Antibody changes at a surface of HisIE

The target is the histidine biosynthesis bifunctional protein HisIE: MSNYELEEGKRLNLDFKKLRKVANCDTDVLPAVAQDAQTGEVLILGYVNALALDTARETGMATFWSTSRNELWIKGKTSGDFLKLEEVRVNCEQNSLLYLVTPAGKGACHTKESTGQARSGCYYRRLDADGSLSFVRPEPTE

The starting antibody Fv is: VH: QVQLVQSGAEVKKPGASVKVSCKAFGYTDLYTLIHWVRQAPGQGLEWVGWIFILLGSTRYAQKFQGRVTMTRDTSISTAYMELSRLRSDDTAVYYCARQVLDSGPTLSSWGQGTMVTVSS VL: DIQMTQSPSSVSASVGDRVTIACQASQYIDFLLNWYQQRPGKAPQLLIYKASSLESGVPSRFSGSGSGTDFTLTINSLQPEDFATYYCQQYFSTRFTFGGGTKLEIK

Co-folded model of the target and the binder:
């Protein structure tokens, strides 16, 4: 399946092997969700180790750990759509994080709507009752 | 390839301040920490702190907290470290070094160093 | 602060020898350790990152190993240009700390 088909298509193709890949990386990580502090929208889910969390808190920019590349990762760097970190919350068992963020630019996802506008977050498609995908916000008819 | 070029050697008296500059040539990525590391004559490397170029946030080693200020001017790709209330044991070569945030956390590019001599 | 202890502080060896330098962290730092080489009068240069990965252009006679708290830098078949001081440096936090250095002298 092409990257375009994966990211823009209507066919479901979930990667249930994802967490096995994450568990095999060389560092201990926790999941971290980024949420828009003003709208409440959940933007992305990533992973953080101690360094990524420290970097995020100290720089003021939401920072994740790429478990596939074993390095720090900044969502939206290429597009200029970095996520300014407002607050870090911890769940009750202290095994996941919530980054409350303010997006600096047009959106937090590398994909774009047909108008060229970056999407605000990575959860732009819903799973329909028939098992196919549709866009949460209808694409403009151009 | 990024090159870091630092300002020239300084001679200061105790109690004075010094401001060292570090100018980046080549690719100017704002998602960058500029670290400052010093080395007293015959001694090892000592981390002073860093500045995040994009947002201007800083982190300093505890022993320098209150005496060091790091700033930057993105329009001329230059970072600065100012150390105040100088003492003779601040005599050292001060290096700037670059860390690109979305890669391995390494100090892969170093300036040539700036000798700061504090003598009465 | 995470303290980094290097040993030995200096070593004298002959061309062709195998030299091993140790670095110990005061706490668990995973694999988040770099090694630098500093030749006299020069700025440090990155040799190894992520404890064991060679930086581009670094000769294969250099190798790094370890994780957690104990790390080593090994130089196989020592060459005259390897005369330098070697530093380990942790990046488990954004507050970097360096080991005290190991000065390698070639006979």
């Amino acid at each position: 399946m092409s990257n375009y088909e994966l990211e823009e298509g209507k066919r479901l193709n979930l990667d249930f092997k994802k967490l096995r890949k994450v568990a095999n990386c060389d560092t201990d990580v926790l999941p971290a969700v980024a949420q828009d502090a003003q709208t409440g929208e959940v933007l992305i889910l990533g992973y953080v180790n101690a360094l990524a969390l420290d970097t995020a808190r100290e720089t003021g920019m939401a920072t994740f750990w790429s478990t596939s590349r074993n390095e720090l990762w900044i969502k939206g760097k290429t597009s200029g759509d970095f996520l300014k970190l407002e607050e870090v919350r911890v769940n009750c068992e202290q095994n996941s994080l919530l980054y409350l963020v303010t997006p600096a630019g047009k959106g937090a996802c590398h994909t774009k709507e047909s108008t060229g506008q970056a999407r605000s977050g990575c959860y732009y498609r819903r799973l329909d009752a028939d098992g196919s995908l549709s866009f949460v916000r209808p694409e403009p008819t151009e | 390839q990024v090159q870091l070029v630092q300002s020239g050697a300084e001679v200061k008296k105790p109690g004075a301040s010094v401001k060292v500059s570090c100018k980046a040539f080549g690719y100017t990525d704002l998602y960058t920490l500029i670290h400052w590391v010093r080395q007293a004559p015959g001694q090892g490397l000592e981390w002073v702190g860093w500045i995040f170029i994009l947002l201007g946030s800083t982190r300093y080693a505890q022993k320098f907290q209150g005496r060091v200020t790091m700033t930057r001017d993105t329009s001329i790709s230059t970072a600065y470290m100012e150390l105040s209330r100088l003492r003779s044991d601040d005599t050292a070569v001060y290096y700037c070094a670059r860390q690109v945030l979305d890669s391995g956390p390494t100090l892969s590019s170093w300036g040539q160093g700036t000798m700061v001599t504090v003598s009465s | 602060d995470i303290q980094m202890t290097q040993s030995p502080s200096s070593v004298s060896a002959s061309v062709g020898d195998r030299v091993t330098i140790a670095c110990q962290a005061s706490q668990y730092i995973d694999f988040l350790l770099n090694w630098y080489q500093q030749r006299p009068g020069k700025a440090p240069q990155l040799l190894i990152y992520k404890a064991s990965s060679l930086e581009s252009g670094v000769p294969s006679r250099f190798s790094g190993s370890g994780s957690g708290t104990d790390f080593t830098l090994t130089i196989n078949s020592l060459q005259p240009e390897d005369f330098a001081t070697y530093y380990c440096q942790q990046y488990f936090s954004t507050r970097f700390t360096f080991g005290g250095g190991t000065k390698l002298e070639i006979k």

HC and LC mark the antibody's heavy and light chains, each numbered sequentially; residues without either label belong to the target. The heavy chain covers a largely hydrophobic patch of Thr59, Met61, Ile74 and Phe82, with salt bridges to Glu58 and Lys77 at its edges. The light chain meets Leu51, Asp54 and Thr55 on a helix, along with Asp26, Thr27 and Asn70. All structures and binding outcomes here come from computation, and none has been tested by experiment. Each design modifies the parent sequence, meaning the best one so far.

1. LC S93Q with LC T94K, in CDR-L3, is predicted to bind far worse. In the parent sequence, LC Ser93 only grazes Leu51 and Asp54, whereas LC Thr94 hydrogen-bonds to Asp54 through both backbone and side chain and rests against Thr55. The variant has no reliable pose. A long lysine may fit poorly in the threonine's place, though either change could be responsible.

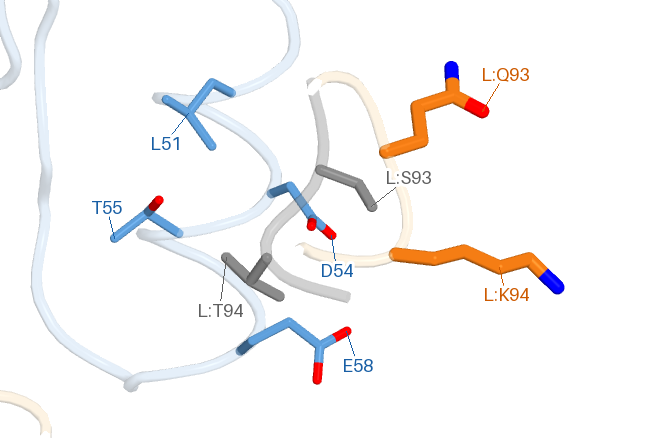
LC T94K and LC S93Q are overlaid on the parent pose near Leu51, Asp54, Thr55 and Glu58, with old side chains gray, new ones orange and target residues blue. Throughout, dashed lines are the polar contacts of just the one model drawn; the discussion ignores those that don't recur across predictions.

2. HC Y31F, in CDR-H1, leaves predicted affinity about the same and is not kept. Phenylalanine sits against Met61, Ile74, Lys77 and Phe82 just as tyrosine does, which suggests that the ring does the work and the hydroxyl adds little.

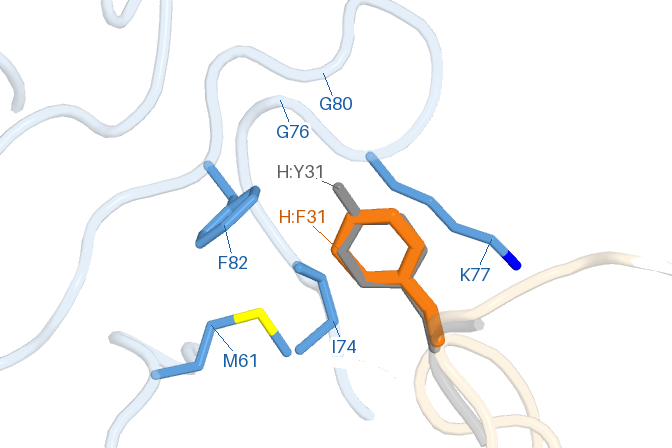
HC Y31F is shown among Met61, Ile74, Lys77 and Phe82.

3. LC F92A, in CDR-L3, is a better predicted binder and becomes the parent sequence. The phenylalanine lies against Ala50, while alanine merely brushes Leu51. Elsewhere, Glu71 gains a hydrogen bond from the HC Gly104 backbone and a salt bridge from LC Lys50, and LC Phe31 trades Thr27 for Asn70. Removing the bulky ring may let neighbouring loops settle against the strand carrying Glu71.

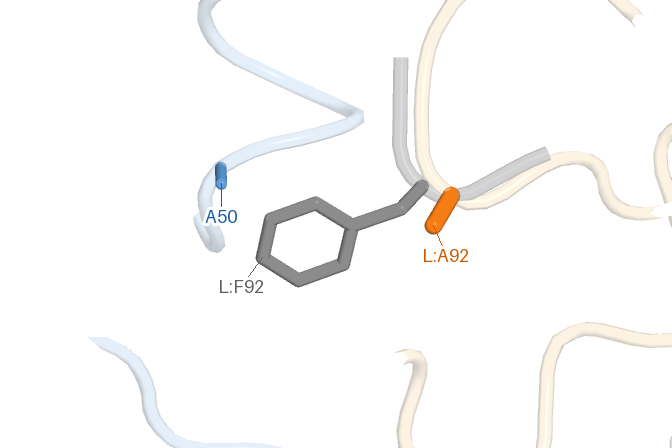
LC F92A is shown beside Ala50.

4. HC L101P in CDR-H3 with LC T94G is predicted to diminish binding greatly. In the parent sequence, HC Leu101 contacts Ile74, and LC Thr94 lies against Asp54, Thr55 and Glu58, now hydrogen-bonding to the last. The variant cannot be placed with confidence. Proline restricts one loop's backbone while glycine loosens the other and removes a side chain, so either could do the damage.

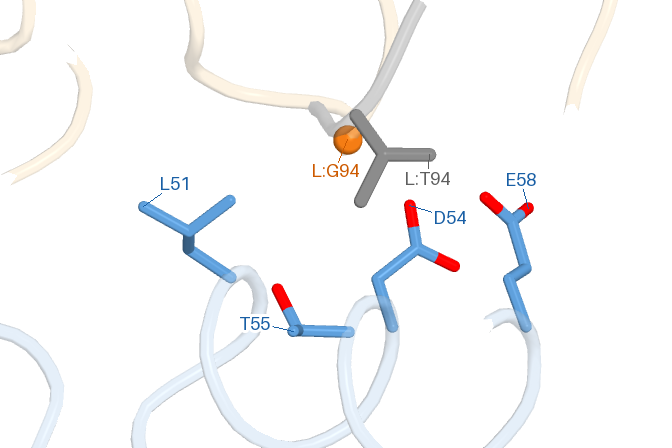
LC T94G is overlaid on the parent pose near Asp54, Thr55 and Glu58.

5. HC L55R, in CDR-H2, is expected to be a much weaker binder. The leucine nestles against Gly60 and Phe82, and with arginine there is no dependable pose to inspect. This single change accounts for the loss, probably because a long, charged side chain is poorly accommodated on this nonpolar surface.

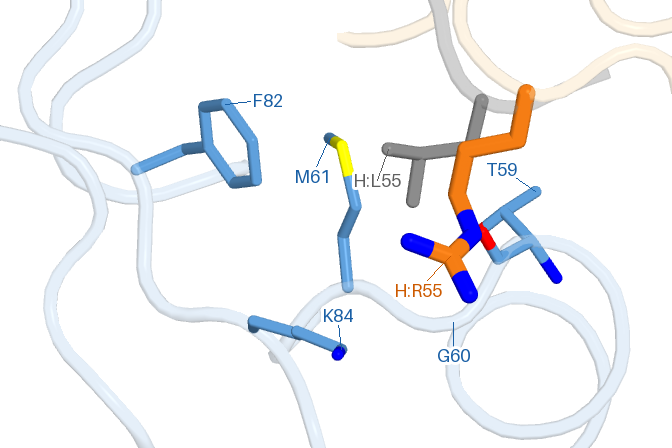
HC L55R is shown with Gly60, Met61, Phe82 and Lys84.

6. With LC S93D and LC T94D, predicted affinity decreases sharply. The serine makes only glancing contact, but the threonine sits directly against Asp54, Thr55 and Glu58. No trustworthy pose emerges. Repulsion between the new carboxylates and this acidic helix face is plausible, but the earlier lysine and glycine designs also fare badly, so losing the threonine's fit may be the common cause.

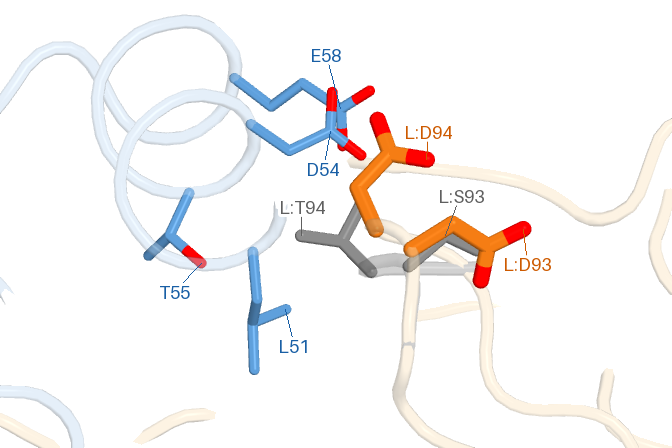
LC T94D and LC S93D are overlaid on the parent pose near Leu51, Asp54, Thr55 and Glu58.

7. HC Y31F, now alongside LC Ala92, is predicted to bind about as well as the parent sequence, which stays in place. The ring keeps Met61, Ile74, Lys77 and Phe82. The backbone hydrogen bond from HC Gly104 to Glu71 disappears at no evident cost.

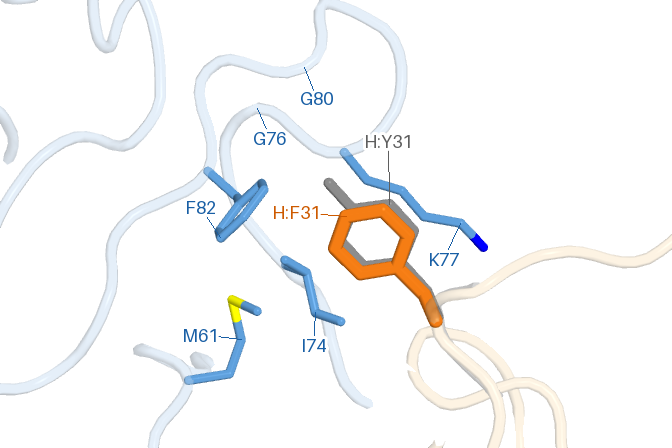
HC Y31F is shown with Met61, Ile74, Lys77 and Phe82 around it.

8. HC G104H in CDR-H3 with LC L32F in CDR-L1 is predicted to boost binding, and both are carried forward. Glycine offers Glu71 only its backbone, whereas histidine both lies against it and hydrogen-bonds to it. LC Leu32 scarcely reaches Trp65, while phenylalanine finds a hydrophobic partner in Leu51. LC Lys50 exchanges its bonds to the Arg69 and Asn70 backbone for a salt bridge with Asp26, and LC Phe31 leaves Asn70. Both larger side chains seem to fill unused space, but their contributions cannot be separated.

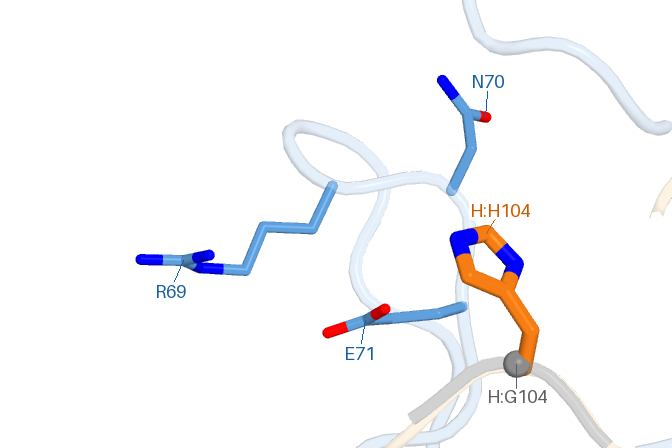
HC G104H is shown beside Arg69, Asn70 and Glu71.

9. HC Y31N with HC L55T makes a far poorer predicted binder. Asparagine retains Met61 but gives up the tyrosine's contacts with Ile74, Lys77 and Phe82. Threonine loses the leucine's Gly60 and Phe82 and finds no stable replacement. HC Ser57 also releases Thr59, and HC Asp102 releases Ile74. Together, these smaller, more polar side chains apparently leave the hydrophobic patch poorly covered.

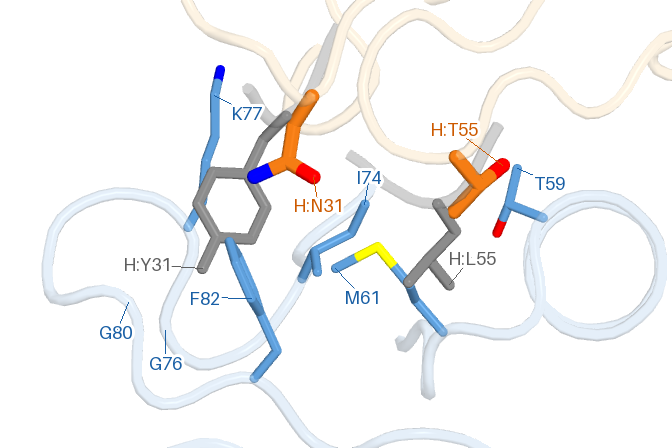
HC Y31N and HC L55T are shown with Thr59, Met61, Ile74, Lys77 and Phe82.

10. HC S57N, in CDR-H2, has little effect on predicted binding and is set aside. Serine touches Thr59 and hydrogen-bonds to its backbone; asparagine bonds to the backbone of both Glu58 and Thr59 but loses the packing. HC Leu101 picks up Thr59, and HC Ser103 bonds to Glu71. Added hydrogen bonds may gain little when they replace bonds to water.

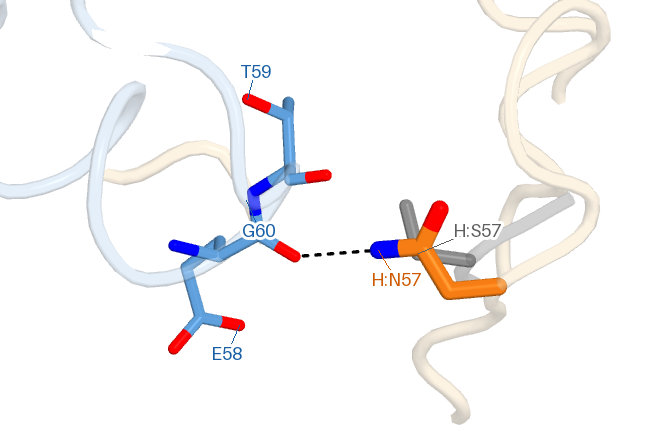
HC S57N is shown next to Glu58, Thr59 and Gly60.

11. With HC S103G in CDR-H3 and LC D30E in CDR-L1, predicted affinity increases, giving a new parent sequence. Glycine preserves the serine's backbone-to-backbone hydrogen bond with Leu72. LC Asp30 by now hardly reaches Thr27, and the longer glutamate hydrogen-bonds to it. HC Leu101 gains Thr59, while LC Lys50 loses its bridge to Asp26. The benefit could come from glutamate's reach, glycine's backbone freedom, or both.

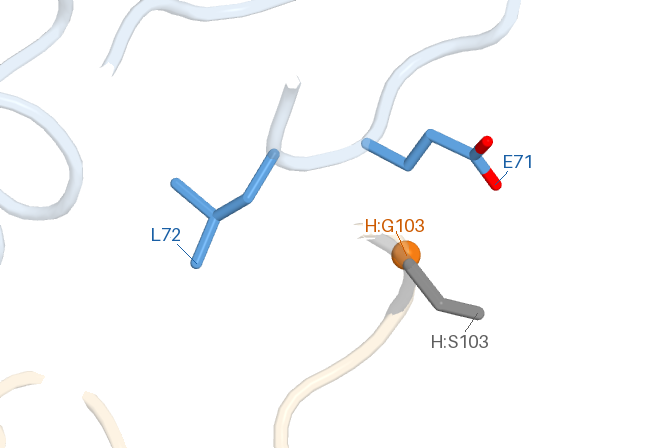
HC S103G is shown beside Glu71 and Leu72.

12. HC L55F with HC H104P is expected to bind about equally well, and neither is kept. Phenylalanine adds Met61 and Lys84 to the leucine's Gly60 and Phe82, and proline rests on Glu71 as histidine does. Among other shifts, HC Asp102 moves its salt bridge from Lys77 to Arg69. HC position 55 appears to tolerate a larger hydrophobic group, although the two changes could offset each other.

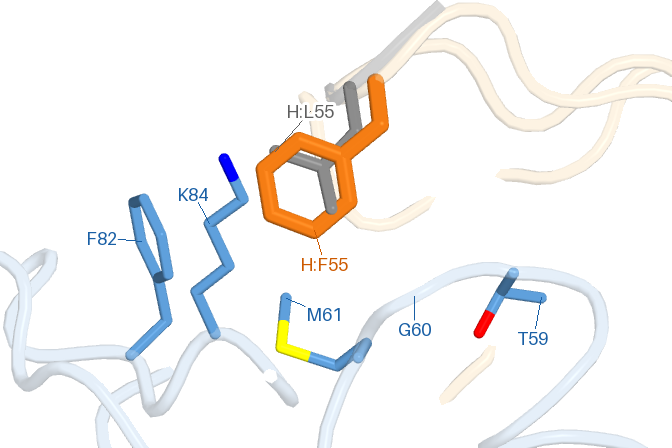
HC L55F is shown with Gly60, Met61, Phe82 and Lys84.

13. HC H104R with LC K50R, the latter in CDR-L2, leaves predicted binding essentially unchanged, so the parent sequence stands. HC Arg104 keeps little of the histidine's contact with Glu71, while LC Arg50 lies against Asn70 where lysine only skims Asp26. CDR-L1 rearranges around Thr27 and Asp28, and HC Asp102 loses its bridge to Lys77. Neither arginine forms a salt bridge, despite the acidic residues nearby.

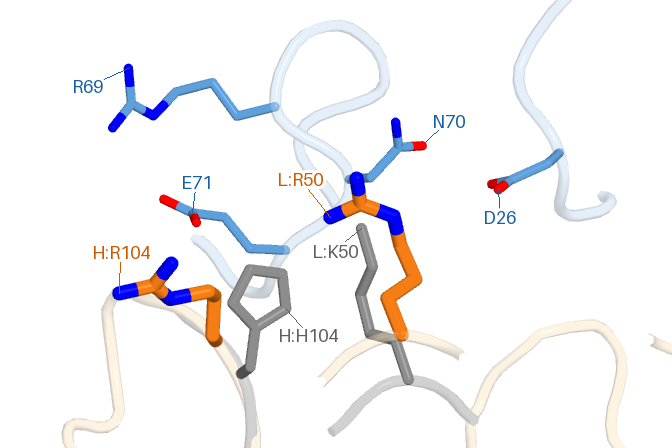
HC H104R and LC K50R are shown with Asp26, Arg69, Asn70 and Glu71.

14. HC L54R in CDR-H2 with LC F31W in CDR-L1 is predicted to bind worse. Arginine keeps the leucine's contact with Phe82, and tryptophan keeps the phenylalanine's Asp26 but loses Thr27. The cost may lie in bringing charge to the hydrophobic patch or in a poorer fit of the larger ring.

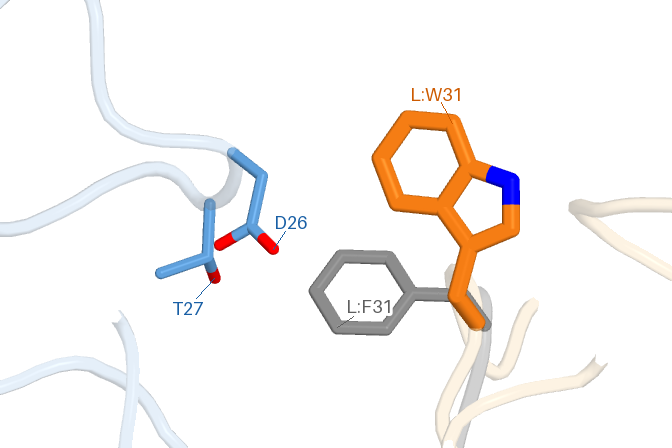
LC F31W is shown beside Asp26 and Thr27.

15. HC Y31F, made on the current parent sequence, gives a comparable predicted binder and is not retained. The ring again meets Met61, Ile74, Lys77 and Phe82, while HC Leu54 gains Met61 and HC Leu55 loses Phe82. The hydroxyl thus looks dispensable in three different backgrounds.

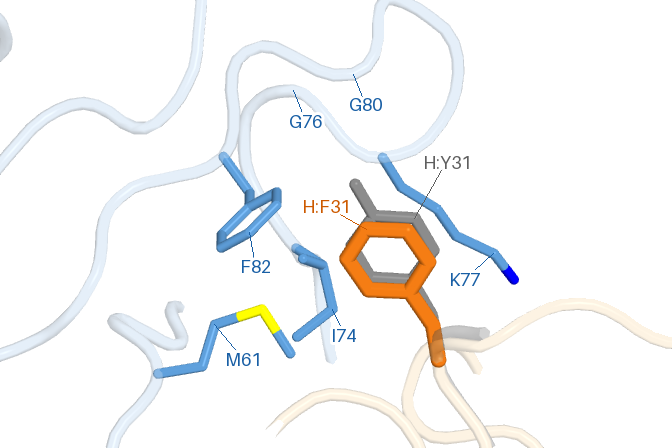
HC Y31F is shown against Met61, Ile74, Lys77 and Phe82.

16. HC D102W with HC G103N, both in CDR-H3, is expected to be a weaker binder. Tryptophan touches Ile74 and Lys77 as aspartate does but cannot form its salt bridge. Asparagine loses the glycine's backbone hydrogen bond to Leu72, and HC Leu101 shifts from Thr59 and Ile74 to Met61. Since designs 12 and 13 lose the same bridge without a net penalty, disturbance of the loop may matter more than the charge.

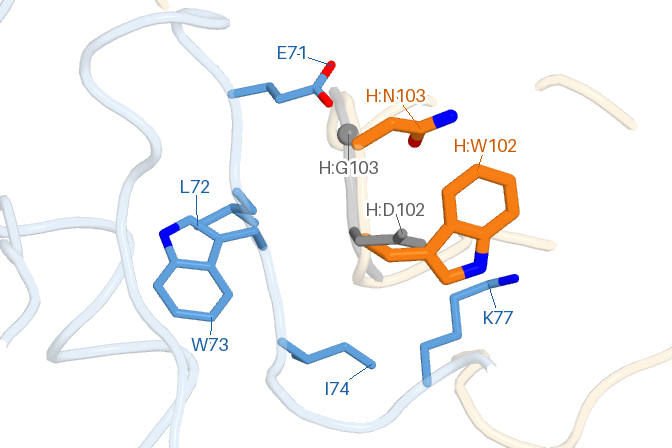
HC D102W and HC G103N are shown with Glu71, Leu72, Ile74 and Lys77.

17. HC Y31A with LC T94D is predicted to diminish binding severely. Alanine gives up the ring's packing against Met61, Ile74, Lys77 and Phe82, leaving only a faint touch on Ile74. Aspartate keeps the threonine's backbone hydrogen bond to Asp54, but loses the side-chain bond and the Thr55 contact and puts negative charge close to Asp54 and Glu58. Lost packing and repulsion probably both contribute.

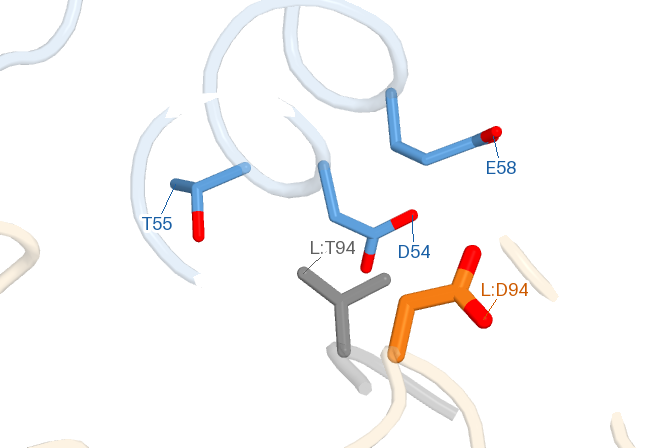
LC T94D is shown beside Asp54, Thr55 and Glu58.

The best sequence overall is that of design 11: VH: QVQLVQSGAEVKKPGASVKVSCKAFGYTDLYTLIHWVRQAPGQGLEWVGWIFILLGSTRYAQKFQGRVTMTRDTSISTAYMELSRLRSDDTAVYYCARQVLDGHPTLSSWGQGTMVTVSS VL: DIQMTQSPSSVSASVGDRVTIACQASQYIEFFLNWYQQRPGKAPQLLIYKASSLESGVPSRFSGSGSGTDFTLTINSLQPEDFATYYCQQYASTRFTFGGGTKLEIK

It carries HC S103G and G104H with LC D30E, L32F and F92A. It is predicted to bind far better than the starting antibody, and its interface is modelled with confidence.

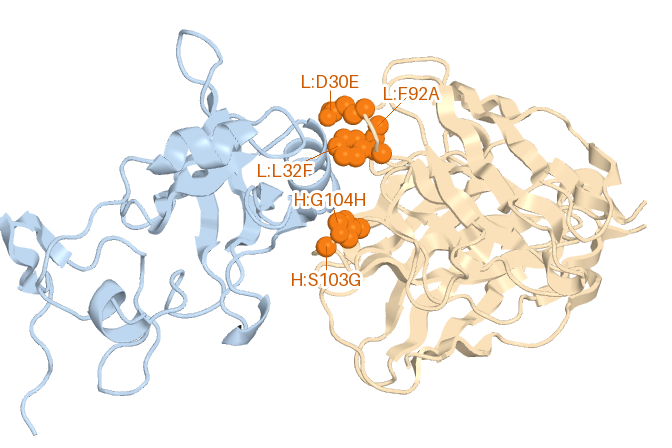
The final complex is shown with the target pale blue, the antibody pale orange and side chains that differ from the start as orange spheres.

The predictions favor a binder that covers Met61, Ile74 and Phe82 with hydrophobic side chains. That means tyrosine or phenylalanine at HC 31 and leucine, or perhaps phenylalanine, at HC 55, supported by HC Trp50, Phe52, Leu54 and Leu101. Around this patch, HC Asp29 and Asp102 pair with the target's Lys77, and HC Arg59 and LC Arg95 pair with its Glu58. Compact, neutral LC Thr94 appears to suit the acidic helix: every design replacing it is a far poorer predicted binder, although each also carries another change.

The predicted gains come from a small side chain at LC 92 and from two pairs: histidine at HC 104 with phenylalanine at LC 32, facing Glu71 and Leu51, and glycine at HC 103 with glutamate at LC 30, bonding to Leu72 and Thr27. The predictions disfavor arginine at HC 55 and, on the evidence of paired changes, small or polar replacements over the hydrophobic patch, acidic groups beside Asp54 and Glu58, and added bulk at HC 102 and 103 that disrupts the backbone bond to Leu72.